Biochemist: Which surface does the binder cover on this acyl carrier protein from Paenibacillus?

Target: MNQNNLSQDINIIRELISSLSEPSRSIDSITTELAIENDLGIDSLQFIRFILEAEERLNRNIFNVENIAEIVTVGDIFELIQK

Starting design, a 69-residue minibinder: MSSEAERIIELLRRFFDELESSSDEEARRRFLAKLLKAARDLYPEIVREGEGEEEAREVRRLIERLERR

Structural biologist: Two binder helices cover a hydrophobic patch that includes target Leu45, Ile48, Ile51, Leu52, Phe63, Val65 and Ile68, bordered by Arg49 and several acidic residues. All structures and binding effects here are computed, not measured.

Biochemist: Each step alters the best design so far. What does K34I, in binder helix 2, do?

Structural biologist: Predicted binding is stronger, so it stays. Lys34 forms a salt bridge with target Glu37, whereas isoleucine only grazes target Ser44 and Ile68. A nonpolar side chain may suit this edge of the patch, though such light contacts hardly explain the gain.

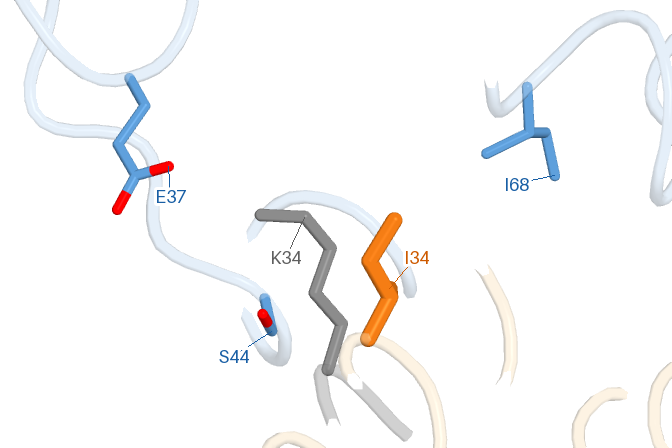
K34I near target Glu37, Ser44 and Ile68, with the old side chain gray, the new orange and target residues blue. In every panel, a dashed line is a polar contact in that particular model; the text goes by what most predictions agree on, which may be fewer bonds.

Biochemist: And R14Y, A27P and D41N together?

Structural biologist: The modelled interface deteriorates sharply. Arg14, in helix 1, pairs with target Glu55 and hydrogen-bonds to Asn61 and the Phe63 backbone; tyrosine keeps no lasting contact. In helix 2, Asn41 removes a like charge near target Asp43, but Pro27 could strain the backbone. No single replacement can be blamed.

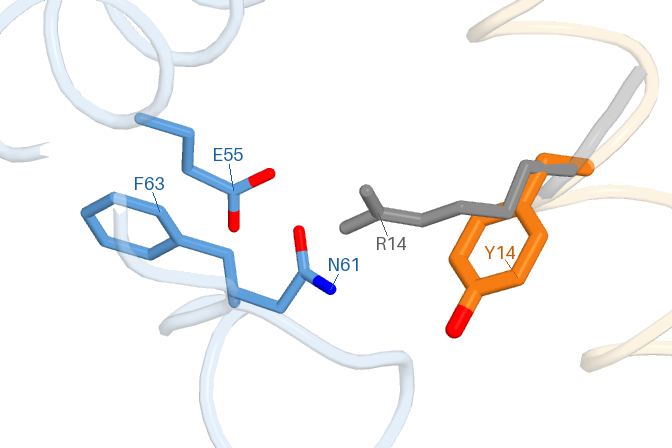
R14Y with target Glu55, Asn61 and Phe63.

Biochemist: What about I8L, in helix 1?

Structural biologist: Predicted binding is essentially unchanged, and it is not kept. Isoleucine rests against target Arg49, and leucine also reaches Ile48 and Leu52. Binder Arg7 loses its salt bridge to target Glu53, perhaps offsetting the extra packing.

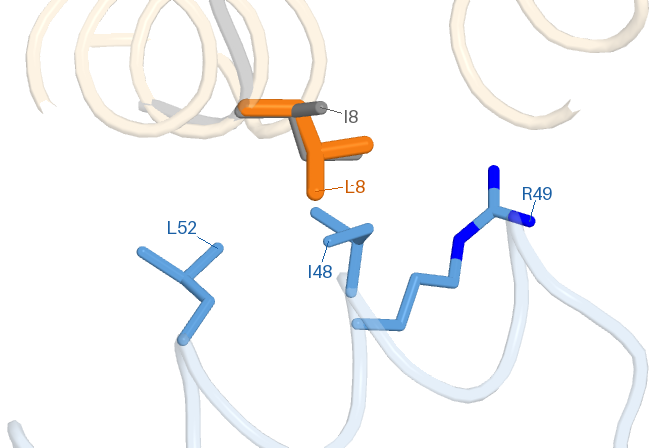
I8L with target Ile48, Arg49 and Leu52.

Biochemist: How do L11V, E18A and L42F fare?

Structural biologist: That design is a much poorer predicted binder. Leu11 lies against target Ile51 and Leu52; the shorter valine trades Ile51 for Ile48. Alanine loses Glu18's hydrogen bond to the target Val65 backbone, while Phe42 meets target Leu45 as leucine does. Either helix 1 replacement could be costly.

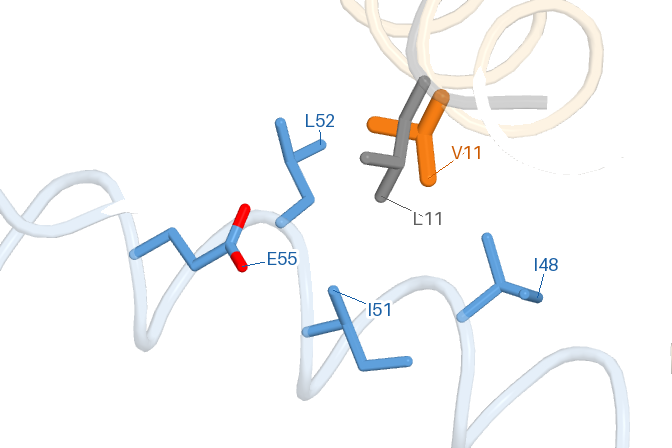
L11V with target Ile48, Ile51, Leu52 and Glu55.

Biochemist: And E18Y by itself?

Structural biologist: It is predicted to bind far more weakly. Tyrosine still leans on target Asn64, but the hydrogen bond to the Val65 backbone disappears. That suggests the glutamate's carboxylate matters as an acceptor.

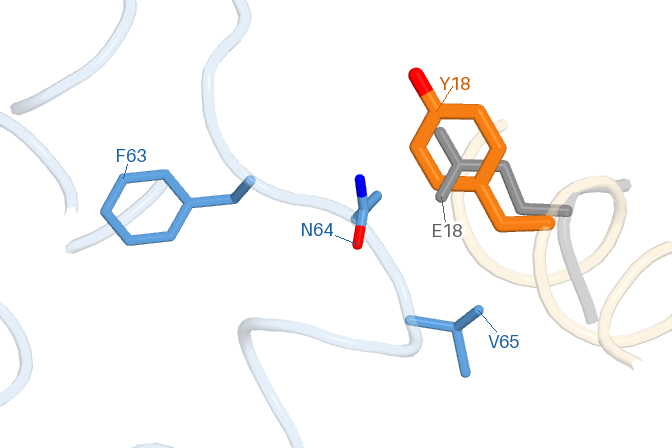
E18Y with target Phe63, Asn64 and Val65.

Biochemist: What happens with R14H, F31E and E45M?

Structural biologist: The result is far inferior by the score. His14 holds none of arginine's contacts. In helix 2, Phe31 covers target Val65 and Ile68, whereas glutamate keeps only Val65 and puts charge on a nonpolar surface. Met45 exchanges a salt bridge with target Arg49 for packing on Leu45. Each may contribute.

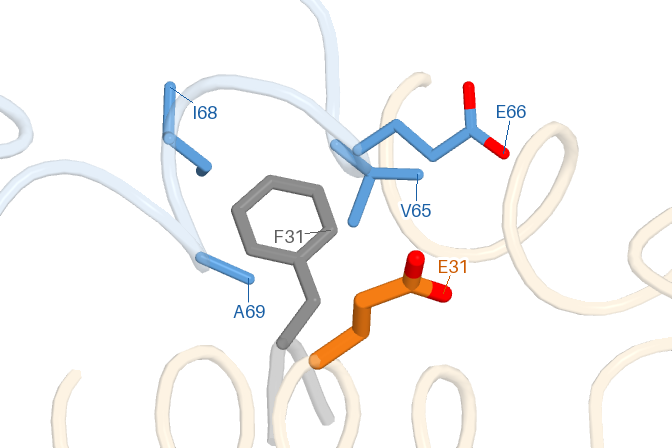
F31E with target Val65, Glu66, Ile68 and Ala69.

Biochemist: What does R40K do in helix 2?

Structural biologist: The score hardly moves, so Arg40 remains. Neither side chain engages the target consistently, and the charge is preserved.

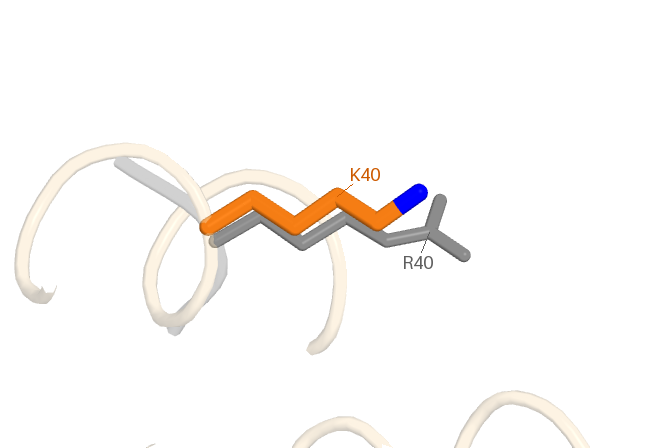
R40K, with no target residue near enough to draw.

Biochemist: How about F15Q, L35I and E45L?

Structural biologist: Predicted binding is much weaker. Phe15, in helix 1, nestles among target Ile48, Ile51, Phe63 and Ile68, a hydrophobic site that polar glutamine only skims. Binder Leu45 cannot form the salt bridge to target Arg49, and position 35 just brushes target Ile48 either way. Losing the ring is a plausible cause, but it is not isolated.

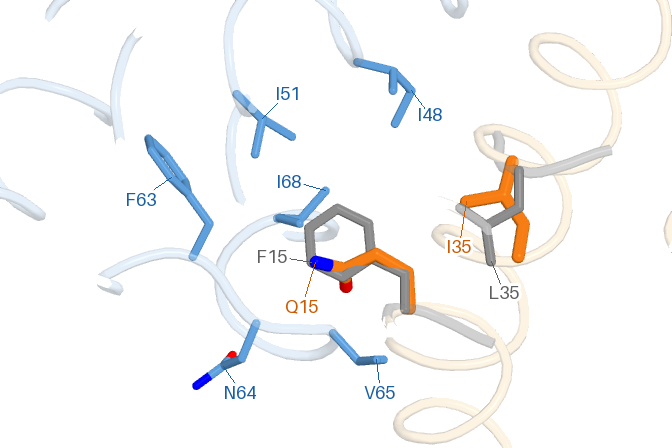
F15Q and L35I with target Ile48, Ile51, Phe63, Asn64, Val65 and Ile68.

Biochemist: And I8L combined with L12M and R30E?

Structural biologist: The modelled interface improves, making this the best design so far. Leu8 again spreads across target Ile48, Arg49 and Leu52. Met12 meets target Ile48 as leucine does, and position 30, in helix 2, stays in faint contact with target Ala69. Since I8L alone is neutral, the other replacements or the combination presumably matter, but the contacts do not show how.

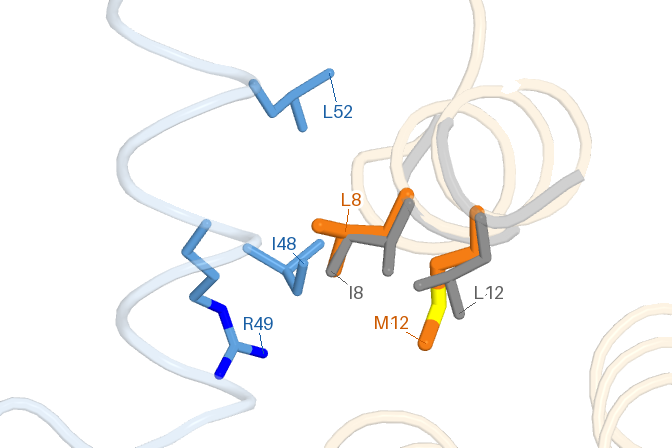
I8L and L12M with target Ile48, Arg49 and Leu52.

Biochemist: What comes of R14K, R28V and F31L?

Structural biologist: This is a far poorer predicted binder, and its placement is too uncertain to read contacts from. Lysine keeps Arg14's charge but lacks its guanidinium group for bridging target Glu55, Asn61 and Phe63. Leucine offers target Val65 and Ile68 less surface than Phe31, while Arg28 is only marginally in contact beforehand. These explanations remain tentative.

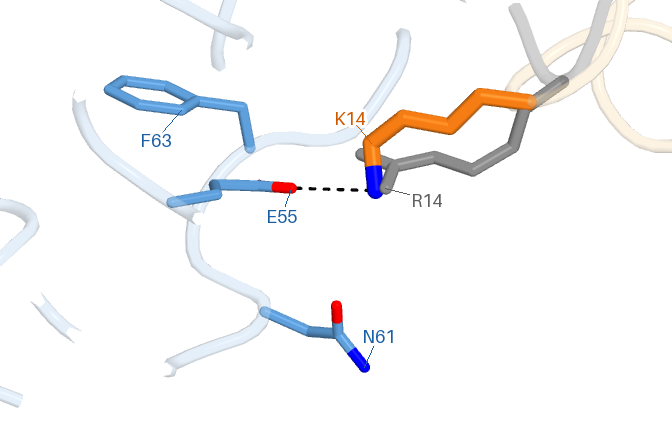
R14K with target Glu55, Asn61 and Phe63.

Biochemist: What does the step to L11Y give?

Structural biologist: It is predicted to bind more weakly. Tyrosine retains target Ile51 and Leu52 and adds hydrogen bonds to Glu55 and the Ile51 backbone. However, binder Arg7 leaves target Leu52, and binder Arg14 loses its hydrogen bond to target Asn61. The larger ring may crowd its neighbors.

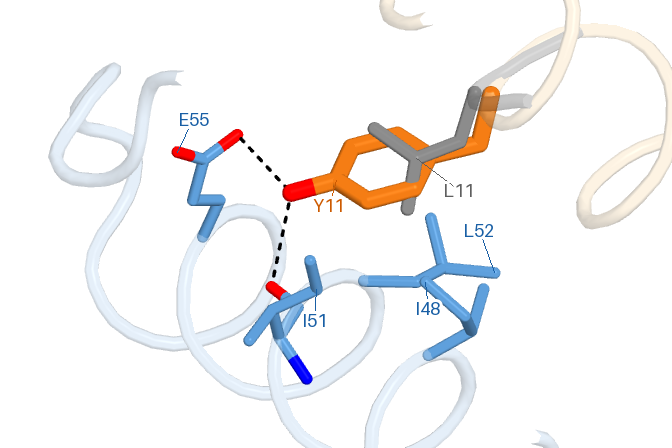
L11Y with target Ile48, Ile51, Leu52 and Glu55.

Biochemist: And R7N, in helix 1?

Structural biologist: The modelled interface deteriorates greatly. Arg7 lies along target Leu52 and pairs with Glu56; short, neutral asparagine keeps only Leu52. Binder Glu4 also loses its salt bridge to target Arg49, so arginine probably helps position this end of the helix.

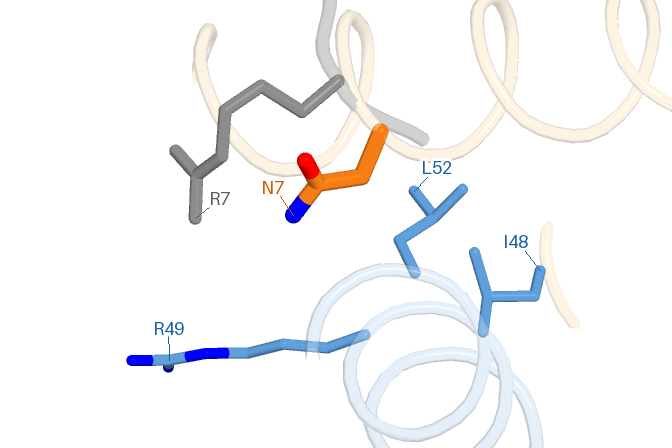
R7N with target Ile48, Arg49 and Leu52, the old binder laid onto the new pose.

Biochemist: How does E45Q compare?

Structural biologist: It is about level by the score, and Glu45 stays. The salt bridge to target Arg49 becomes a hydrogen bond, suggesting that a neutral polar partner suffices.

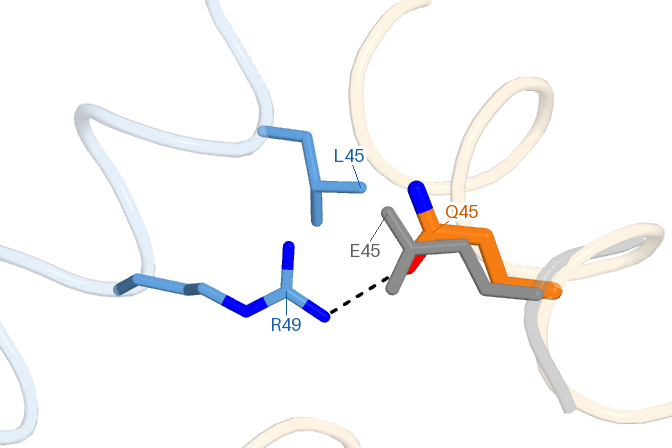
E45Q with target Leu45 and Arg49.

Biochemist: What about L19F, F31W and E45Y?

Structural biologist: Predicted binding is far weaker. Trp31 keeps target Val65 and Ile68, adding Ile48 and a hydrogen bond to the Val65 backbone. Position 19 only grazes target Val65 before and after, and Tyr45 gives up the salt bridge to target Arg49. The added bulk may fit badly, but the contacts identify no culprit.

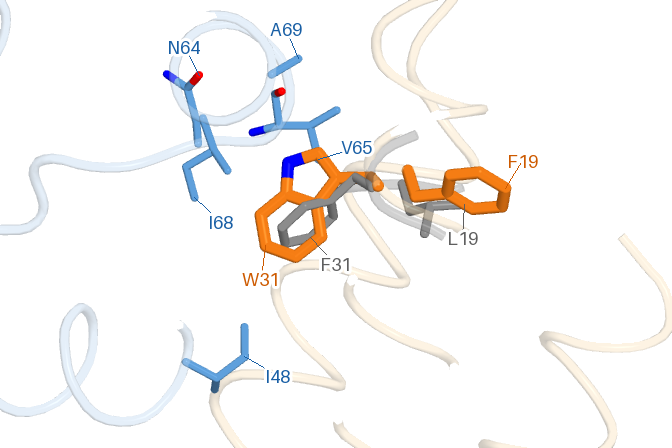
F31W and L19F with target Ile48, Asn64, Val65, Ile68 and Ala69.

Biochemist: And S22V, in the loop after helix 1?

Structural biologist: The modelled interface is no better or worse, so Ser22 remains. Serine skims target Val65 and Glu66, while valine settles against Val65. This peripheral packing apparently adds little.

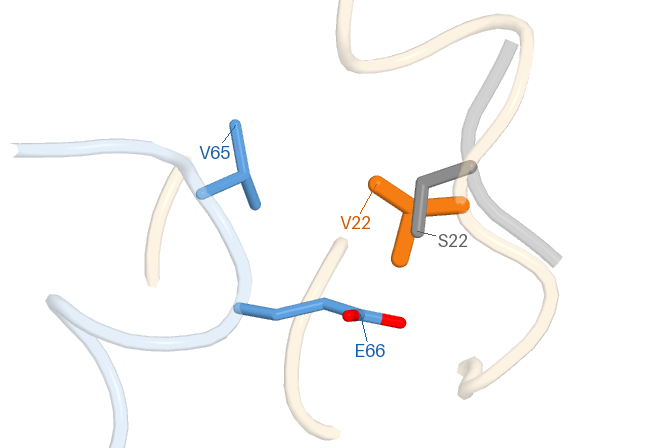
S22V with target Val65 and Glu66.

Biochemist: What is the effect of L11G?

Structural biologist: It makes a poorer predicted binder. Glycine loses target Ile51, scarcely reaches Leu52 and may loosen the helix. Taken with the tyrosine result, this suggests a site suited to leucine's size.

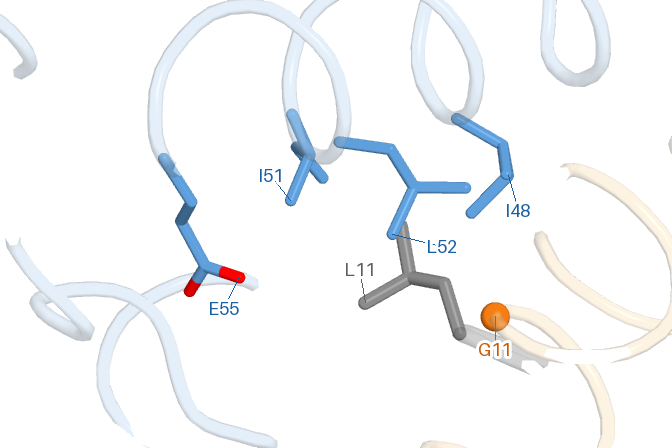
L11G with target Ile48, Ile51, Leu52 and Glu55.

Biochemist: And E30F?

Structural biologist: Predicted binding stays much the same, and Glu30 is retained. Glutamate just brushes target Ala69, whereas phenylalanine lies against Ile68 and Ala69. Again, extra packing at the rim seems to bring little.

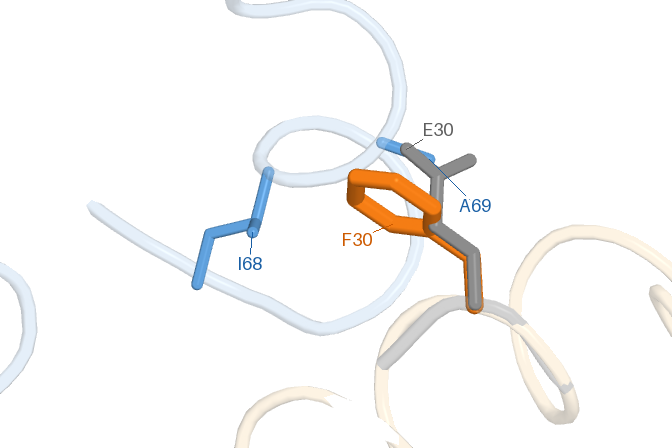
E30F with target Ile68 and Ala69.

Biochemist: Which design is best overall?

Structural biologist: The one carrying I8L, L12M, R30E and K34I. It is a better predicted binder than the start, with a confidently modelled interface.

Final design: MSSEAERLIELMRRFFDELESSSDEEARREFLAILLKAARDLYPEIVREGEGEEEAREVRRLIERLERR

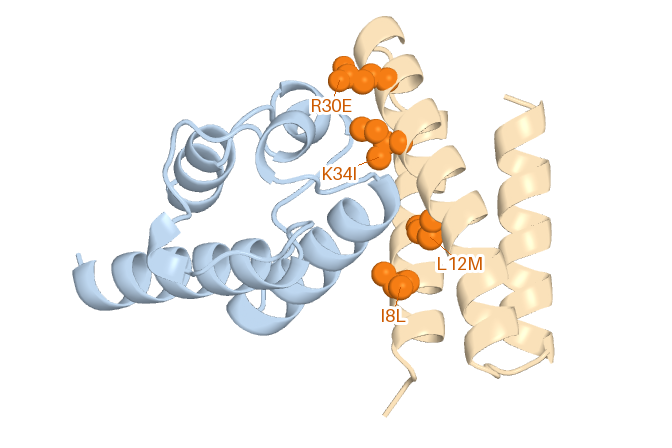
The final complex, with the target pale blue, the binder pale orange and side chains differing from the start as orange spheres.

Biochemist: So what does this target want from a binder?

Structural biologist: The predictions favor a hydrophobic center held by polar contacts. Binder Leu8, Leu11, Met12, Phe15 and Phe31 cover the patch running from target Ile48 to Ile68, while Ala38 and Leu42 meet target Leu45. Around it, they favor binder Arg7 for target Glu56, Arg14 for target Glu55 and the adjoining loop, and Glu18 for the target Val65 backbone. Isoleucine is preferred to lysine at binder position 34, and position 45 accepts glutamate or glutamine.

They disfavor removing or enlarging the side chain at binder position 11 and giving up those polar anchors, and extra hydrophobic contact at positions 22 and 30 earns nothing clear. Keeping Arg14, Phe15 and Phe31 looks prudent, although that evidence comes only from combined replacements.